Designing an antibody Fv against a Methylobacterium helix-turn-helix regulator

Small side chains and exposed backbone give a binder little to grip, while acidic groups are costly to bury without a polar partner. The site studied here, on a helix-turn-helix transcriptional regulator from Methylobacterium, poses both problems.

Target sequence: MTPAQCRAGRALIDLSVTDLASKVGLDVALVRDFENGLNDPPSGTIEALRSALMTGGVIFTDGDSAGVRLGHKNGDEGTRLGELNTENDR

Starting Fv: VH: QVQLQQSGPRLVRPSQTLSLTCAISGDSITASLVSWSWIRQSPSRGLEWLGRTFYFDRWLNDYAVSVKSRITVNPDTSRNQFTLQLNSVTPEDTALYYCARGLGIGGPGYFDYWGQGTLVTVSS VL: QSALTQPASVSGSPGQSITISCTGTSSDIGLANSVSWYQQHPDKAPKVLLYDVSKRPSGVSSRFSGSKSGNTASLTISGLQAEDQADYHCSSPSSNEVAVFGGGTKLTVL

Every structure here is predicted, and every verdict on binding is computed from the modelled interface rather than measured. HC and LC mark the binder's heavy and light chains, each numbered sequentially. Each mutant is built on and compared with the reference, the best design so far.

1. Problem: What do HC G102K and LC A32S do to the starting design? Solution: Predicted affinity falls, and neither is kept. In the reference, HC Gly102 has no stable target contact, while LC Ala32 rests against target Asp27. The mutant cannot be placed reliably on the target, so its contacts offer no explanation.

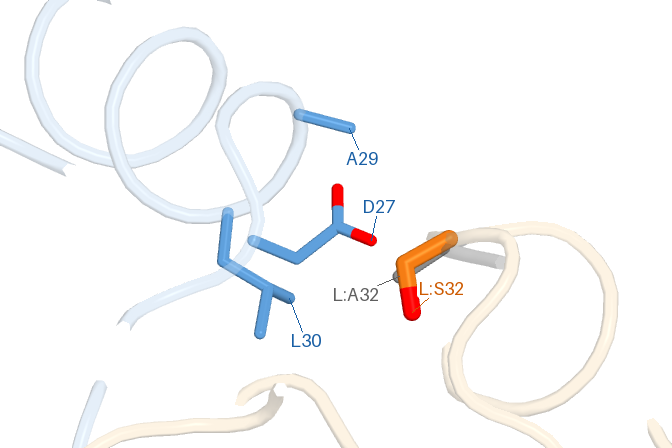
LC A32S overlaid on the reference pose near target Asp27, Ala29 and Leu30, with the old side chain gray, the new one orange and target residues blue. Throughout, dashed lines are the polar contacts of just the one model drawn; a bond that most other predictions lack is treated as absent in the text.

2. Problem: How do HC R52E, F54H and F56V fare together? Solution: They are predicted to be very harmful and are dropped. HC Arg52 hydrogen-bonds to target Thr45, HC Phe54 covers target Gly44 and Ala48, and HC Phe56 lies across target Val24, Ala48, Ser51 and Ala52. No dependable complex emerges for the mutant. Broad nonpolar rings probably suit these small residues, though the charge reversal may also contribute.

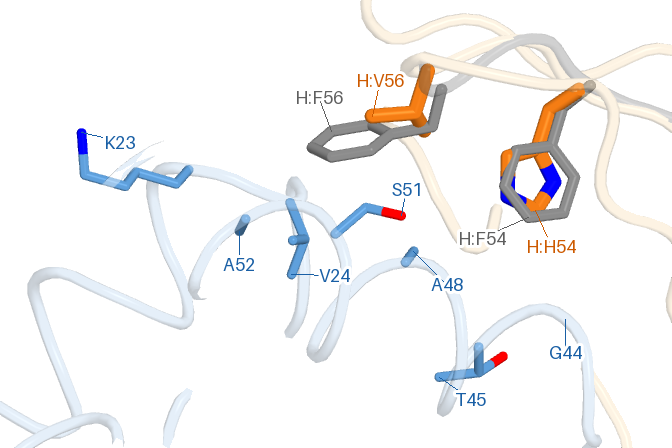
HC F56V and F54H overlaid on the reference pose near target Val24, Gly44, Ala48 and Ala52.

3. Problem: What follows from HC G107K with LC D28N and A32S? Solution: The set is predicted to be harmless but brings no gain, so the reference stands. HC Lys107 and LC Asn28 find no lasting partner, and LC Ser32 only grazes target Asp27, where alanine sat closely. A new hydrogen bond from HC Asp57 to target Ser51 may offset losses elsewhere, including the bond from HC Arg58 to that same serine.

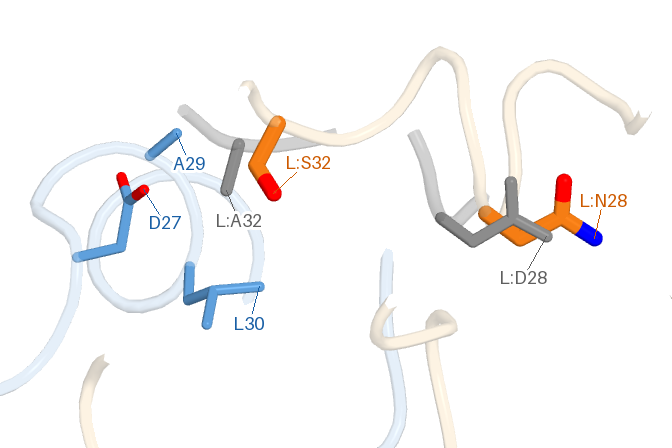
LC A32S and D28N beside target Asp27, Ala29 and Leu30.

4. Problem: What happens when HC G107K accompanies LC L31R and A32G? Solution: Predicted affinity rises, and this mutant becomes the reference. LC Leu31 lay against target Leu30 and Asp33; arginine keeps the Asp33 contact and adds a salt bridge. That charge pairing is the likeliest cause, since HC Lys107 and LC Gly32 only skim the target. Nearby, LC Asn96 gains contact with target Asp40, while LC Pro93 loses target Leu30.

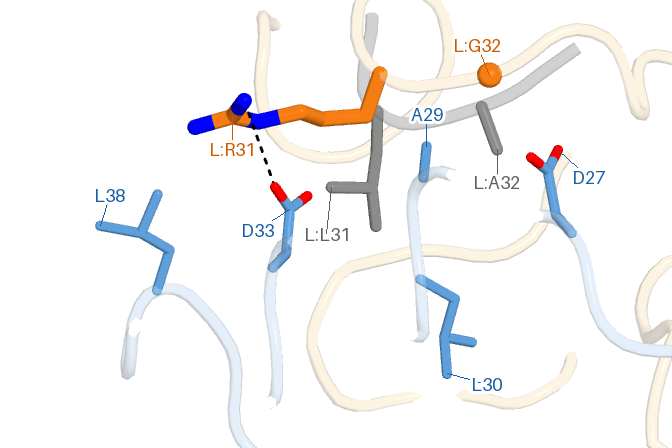
LC L31R and A32G with target Asp27, Leu30 and Asp33.

5. Problem: What is the effect of HC D57Q and N61S with LC R31Y? Solution: The combination is computed to be strongly unfavorable and is discarded. LC Tyr31 meets target Ala29, Leu30, Asp33 and Asn39 through hydrogen bonds and packing, but cannot form the salt bridge. HC Ser61 loses asparagine's backbone bond to target Gly44, and HC Gln57 trades contact with target Ser51 for a bond to Thr55. The new contacts apparently do not repay the lost ones.

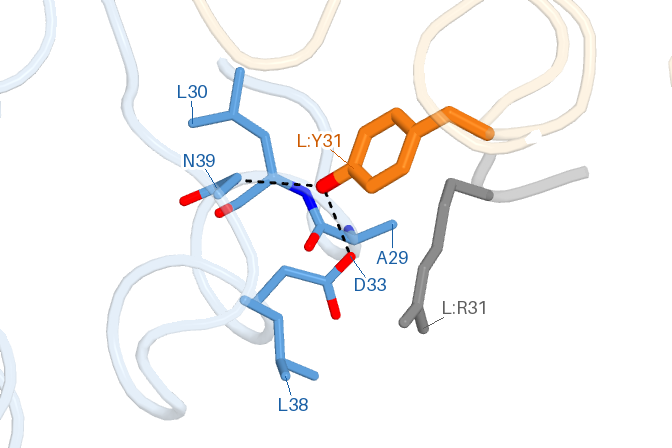
LC R31Y among target Ala29, Leu30, Asp33 and Asn39.

6. Problem: How does LC R31Y fare with HC G104L and K107L? Solution: Predicted affinity falls steeply, leaving the reference unchanged. Both HC positions formerly brushed target Gly25, and the mutant's placement is uncertain. Losing the charge opposite target Asp33 is a plausible cost, as is crowding where HC Gly104 had no side chain.

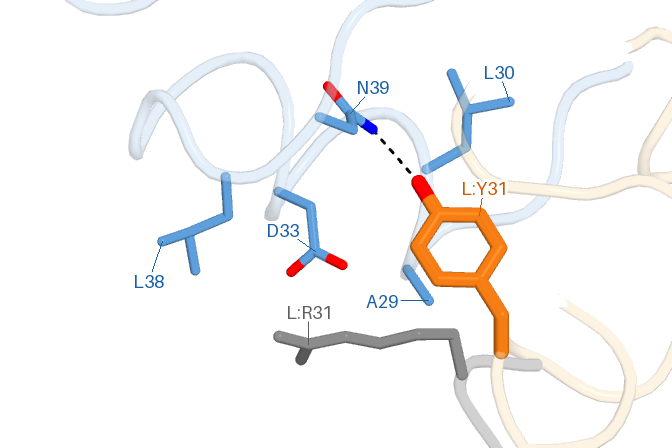
LC R31Y near target Leu30, Asp33, Leu38 and Asn39.

7. Problem: What comes of HC F56V, L60N and G106F? Solution: This mutant is computed to be highly unfavorable and is set aside. It has no trustworthy pose, but it shrinks HC Phe56 and makes HC Leu60 polar, probably weakening their shared cover of target Ala48. It also puts a ring where HC Gly106 passes close to target Gly25 and Leu26.

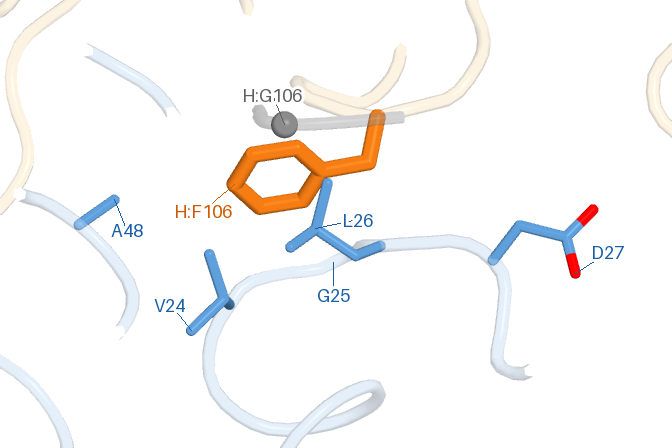
HC G106F overlaid on the reference pose near target Val24, Gly25 and Leu26.

8. Problem: Which way do HC D57S and K107F move the design? Solution: Predicted affinity falls, so neither is retained. HC Phe107 makes a backbone hydrogen bond with target Asp27, whereas lysine only brushed target Gly25. However, HC Ser57 sits more loosely on target Ser51 than aspartate did. That looser fit, or the loss of a positive charge near an acidic surface, may outweigh the new bond.

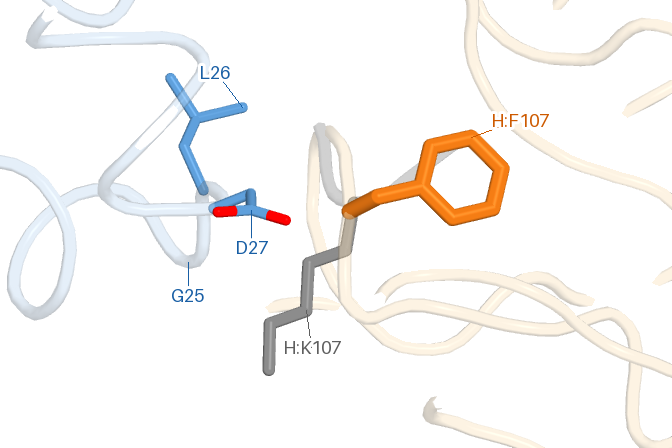
HC K107F beside target Gly25, Leu26 and Asp27.

9. Problem: What do HC I105A and LC N96S do? Solution: The pair is predicted to be harmful and is not kept. HC Ala105 retains isoleucine's contact with target Val24 and adds a backbone bond, while LC Ser96 loosens the contact with target Asp40. Alanine may bury too little nonpolar surface, but the two effects cannot be separated.

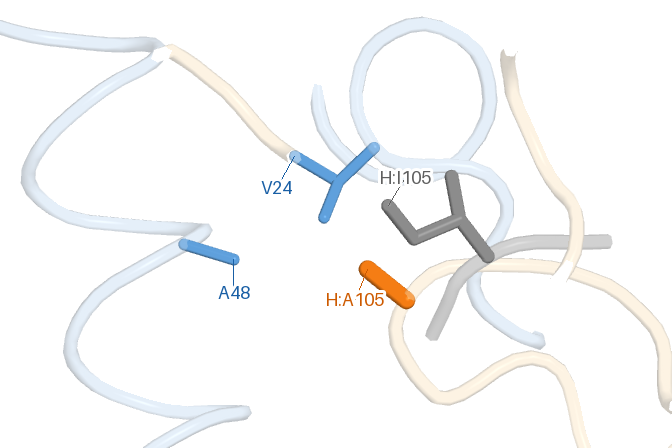
HC I105A with target Val24 and Ala48.

10. Problem: How does the design respond to HC F54K, D57R and N61Q? Solution: Predicted affinity falls sharply, and the reference stays. HC Phe54 and Asn61 normally hold target Gly44 by packing and a backbone bond, respectively, and HC Asp57 rests on target Ser51. The mutant's binding mode is unresolved; long, charged side chains may fit poorly against this shallow helix face.

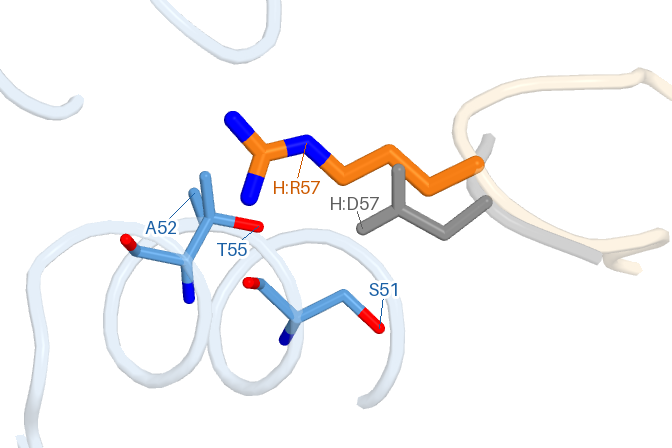
HC D57R overlaid on the reference pose near target Ser51, Ala52 and Thr55.

11. Problem: What results from HC L60V and G106R with LC R31K? Solution: These mutations are predicted to be very harmful and are rejected. Without a reliable complex, the causes are tentative. Valine may not reach target Glu47 and Ala48 as HC Leu60 does, and HC Arg106 may crowd the loop at target Gly25. LC Lys31 keeps the charge opposite target Asp33 but lacks arginine's broad hydrogen-bonding group.

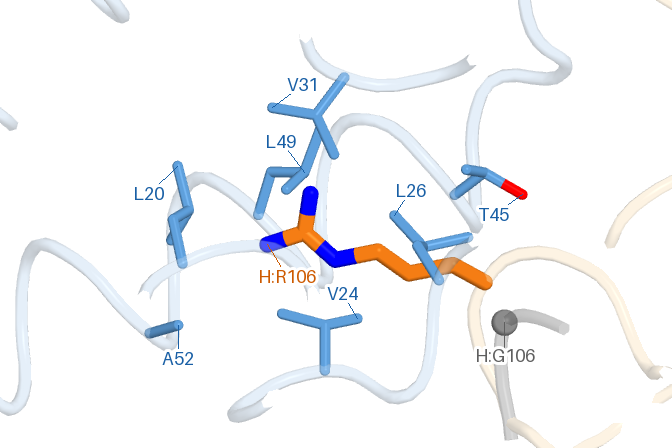
HC G106R overlaid on the reference pose near target Leu20, Val24, Leu26 and Leu49.

12. Problem: What about HC D57E with LC S95T and N96D? Solution: The set is computed to be strongly unfavorable and goes no further. In the reference, LC Ser95 lies against target Asn39 and bonds to the backbone of target Asp40, which LC Asn96 also touches. The mutant has no clear pose. LC Asp96 could repel target Asp40, while the larger HC Glu57 and LC Thr95 could disturb close fits.

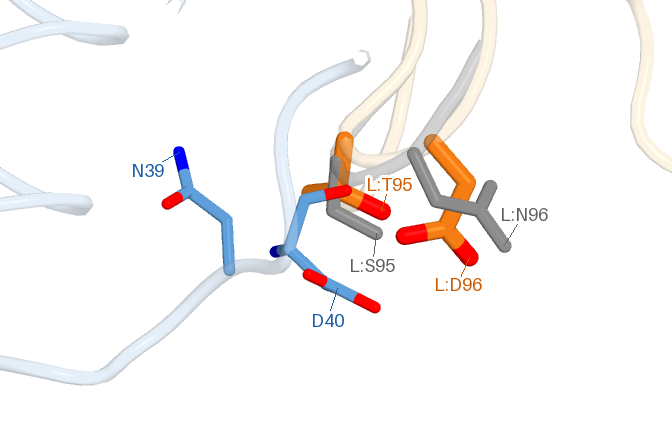
LC S95T and N96D beside target Asn39 and Asp40.

13. Problem: How do HC A31S, LC D28N and LC R31L compare with the reference? Solution: Predicted affinity falls, and none is adopted. The first two positions have no persistent target contact before or after. LC Leu31 gives up the salt bridge and only skims target Ala29, Leu30 and Asp33, which suggests that arginine matters here.

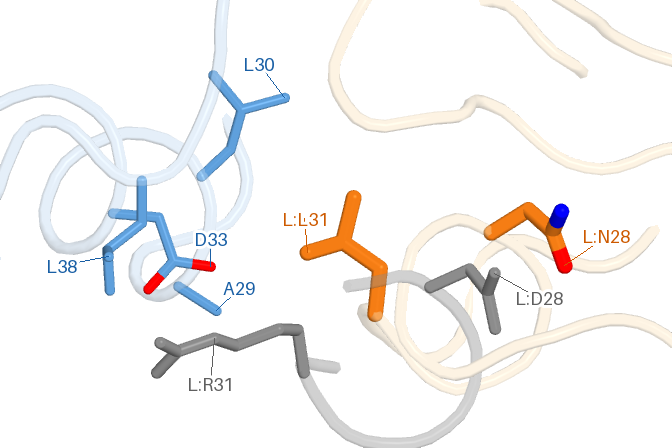
LC R31L and D28N near target Ala29, Leu30 and Asp33.

14. Problem: What is the outcome of HC R52Q, N61Y and G106L? Solution: Predicted affinity drops a long way, so the reference holds. The mutations replace the hydrogen-bond partners of target Thr45 and Gly44 and add bulk beside target Gly25. Any of these could disrupt the fit, and the modelled complex is too uncertain to say which.

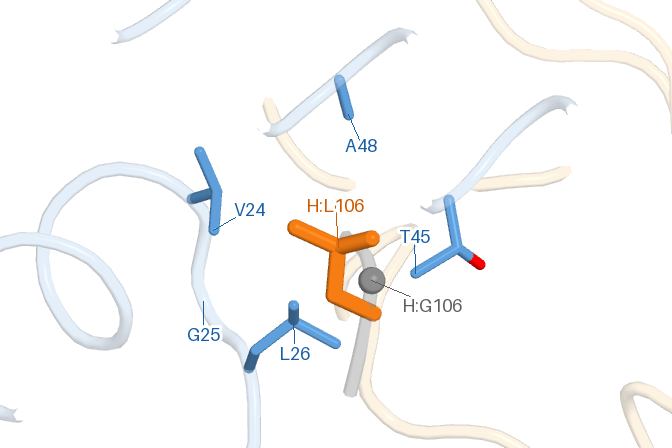
HC G106L with target Val24, Gly25, Leu26 and Thr45.

15. Problem: What happens with HC K107G and P108A? Solution: The pair is computed to be unfavorable and is left behind. HC Gly107 loses lysine's faint contact with target Gly25, while HC Ala108 just reaches target Asp27, unlike proline. These marginal contacts do not explain the result, though both mutations could make the loop more flexible.

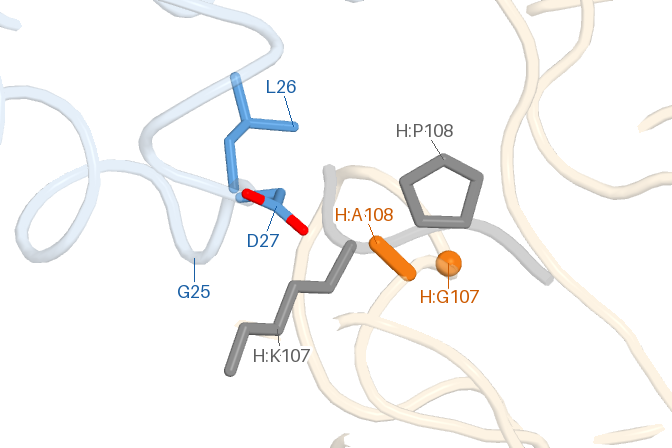
HC K107G and P108A beside target Gly25, Leu26 and Asp27.

16. Problem: How do HC D57T, L60E and K107T perform? Solution: They are predicted to be severely harmful and are not carried forward. HC Leu60 lay against target Glu47 and Ala48, so glutamate there may both lose nonpolar contact and meet a like charge. With no credible pose, effects of the threonines near target Ser51 and Gly25 remain open.

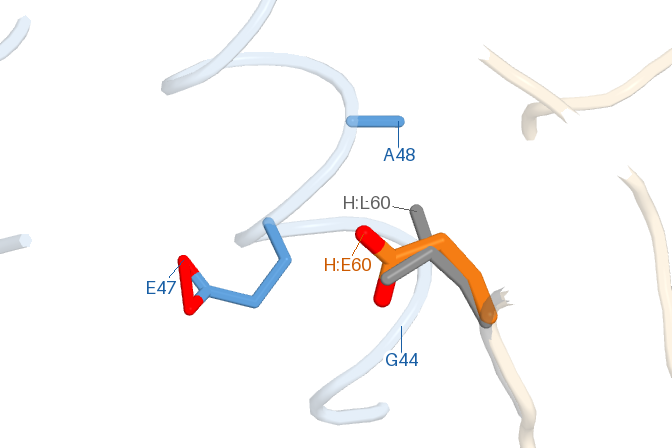
HC L60E overlaid on the reference pose near target Gly44, Glu47 and Ala48.

17. Problem: What follows from HC R58S and LC G32S? Solution: The pair is predicted to be helpful, and both enter the reference. HC Arg58 had a salt bridge to target Glu47 and a hydrogen bond to target Ser51; serine keeps neither. LC Ser32 grazes target Asp27 much as glycine did. The contacts do not explain the gain, although exposed salt bridges often contribute little because water competes for both charges.

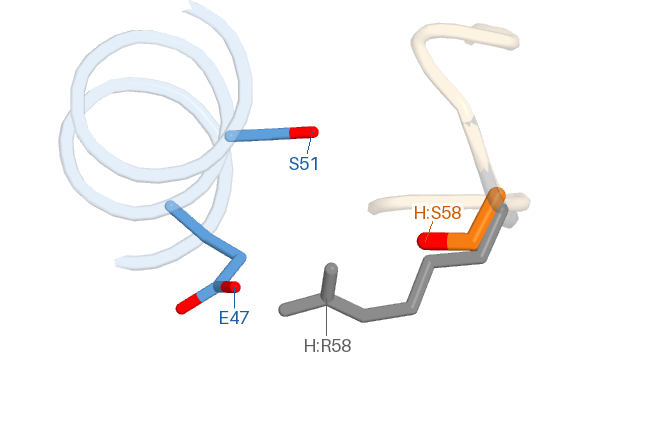
HC R58S with target Glu47 and Ser51.

18. Problem: What do HC L33S and G102K do alongside LC N96S? Solution: The mutant is computed to be favorable and becomes the reference. HC Ser33 loses leucine's light touch on target Lys23 to Gly25, HC Lys102 has no stable partner, and LC Ser96 eases away from target Asp40. Meanwhile, HC Lys107 gains a backbone bond with target Gly25, so the benefit may be indirect. HC G102K and LC N96S each appeared earlier in an unfavorable mutant, suggesting that the accompanying mutations matter.

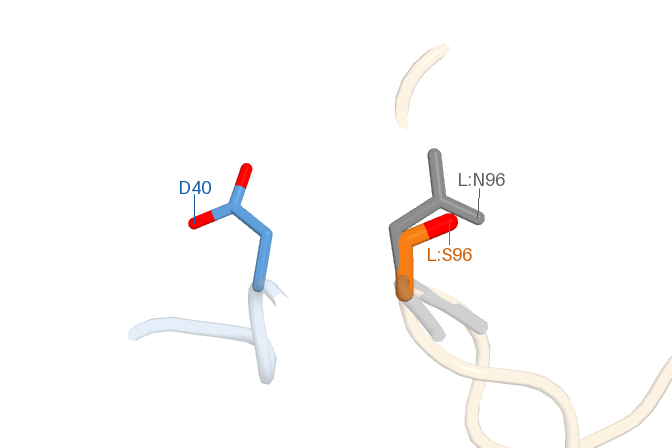
LC N96S beside target Asp40.

The best design overall is mutant 18, with predicted affinity far above that of the start. It carries HC L33S, R58S, G102K and G107K, and LC L31R, A32S and N96S.

Final Fv: VH: QVQLQQSGPRLVRPSQTLSLTCAISGDSITASSVSWSWIRQSPSRGLEWLGRTFYFDSWLNDYAVSVKSRITVNPDTSRNQFTLQLNSVTPEDTALYYCARKLGIGKPGYFDYWGQGTLVTVSS VL: QSALTQPASVSGSPGQSITISCTGTSSDIGRSNSVSWYQQHPDKAPKVLLYDVSKRPSGVSSRFSGSKSGNTASLTISGLQAEDQADYHCSSPSSSEVAVFGGGTKLTVL

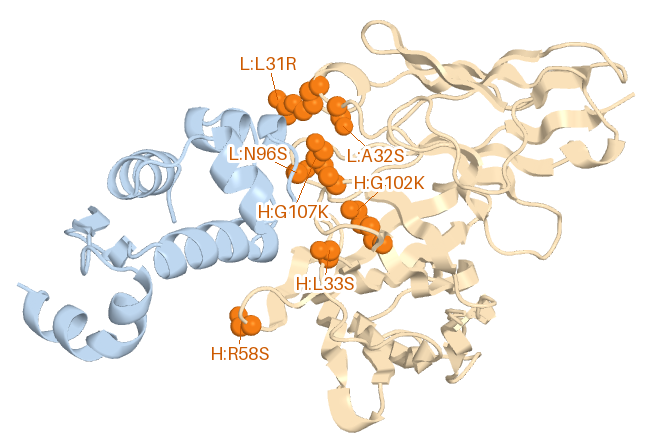
The whole final complex, with the target pale blue, the binder pale orange and side chains that differ from the start as orange spheres.

The final interface is confidently modelled, but no mutation is tested alone, so preferences at single positions remain inferences. The predictions favor nonpolar cover from HC Phe54, Phe56 and Leu60 over the target patch formed by Val24, Gly44, Ala48 and Ala52. Polar partners surround it: HC Arg52 and Asp62 for target Thr45, and HC Asp57 for target Ser51 and Thr55. Backbone bonds join HC Asn61 to target Gly44, HC Gly106 and Lys107 to target Gly25, and LC Ser95 to target Asp40. Opposite target Asp33, the favored residue is LC Arg31, whereas the salt bridge to target Glu47 appears dispensable.

The predictions disfavor mutants that add bulk at HC Gly106, shrink or polarize the nonpolar cover, replace HC Asp57, HC Asn61 or LC Arg31, or place acidic side chains against target Asp40 or Glu47.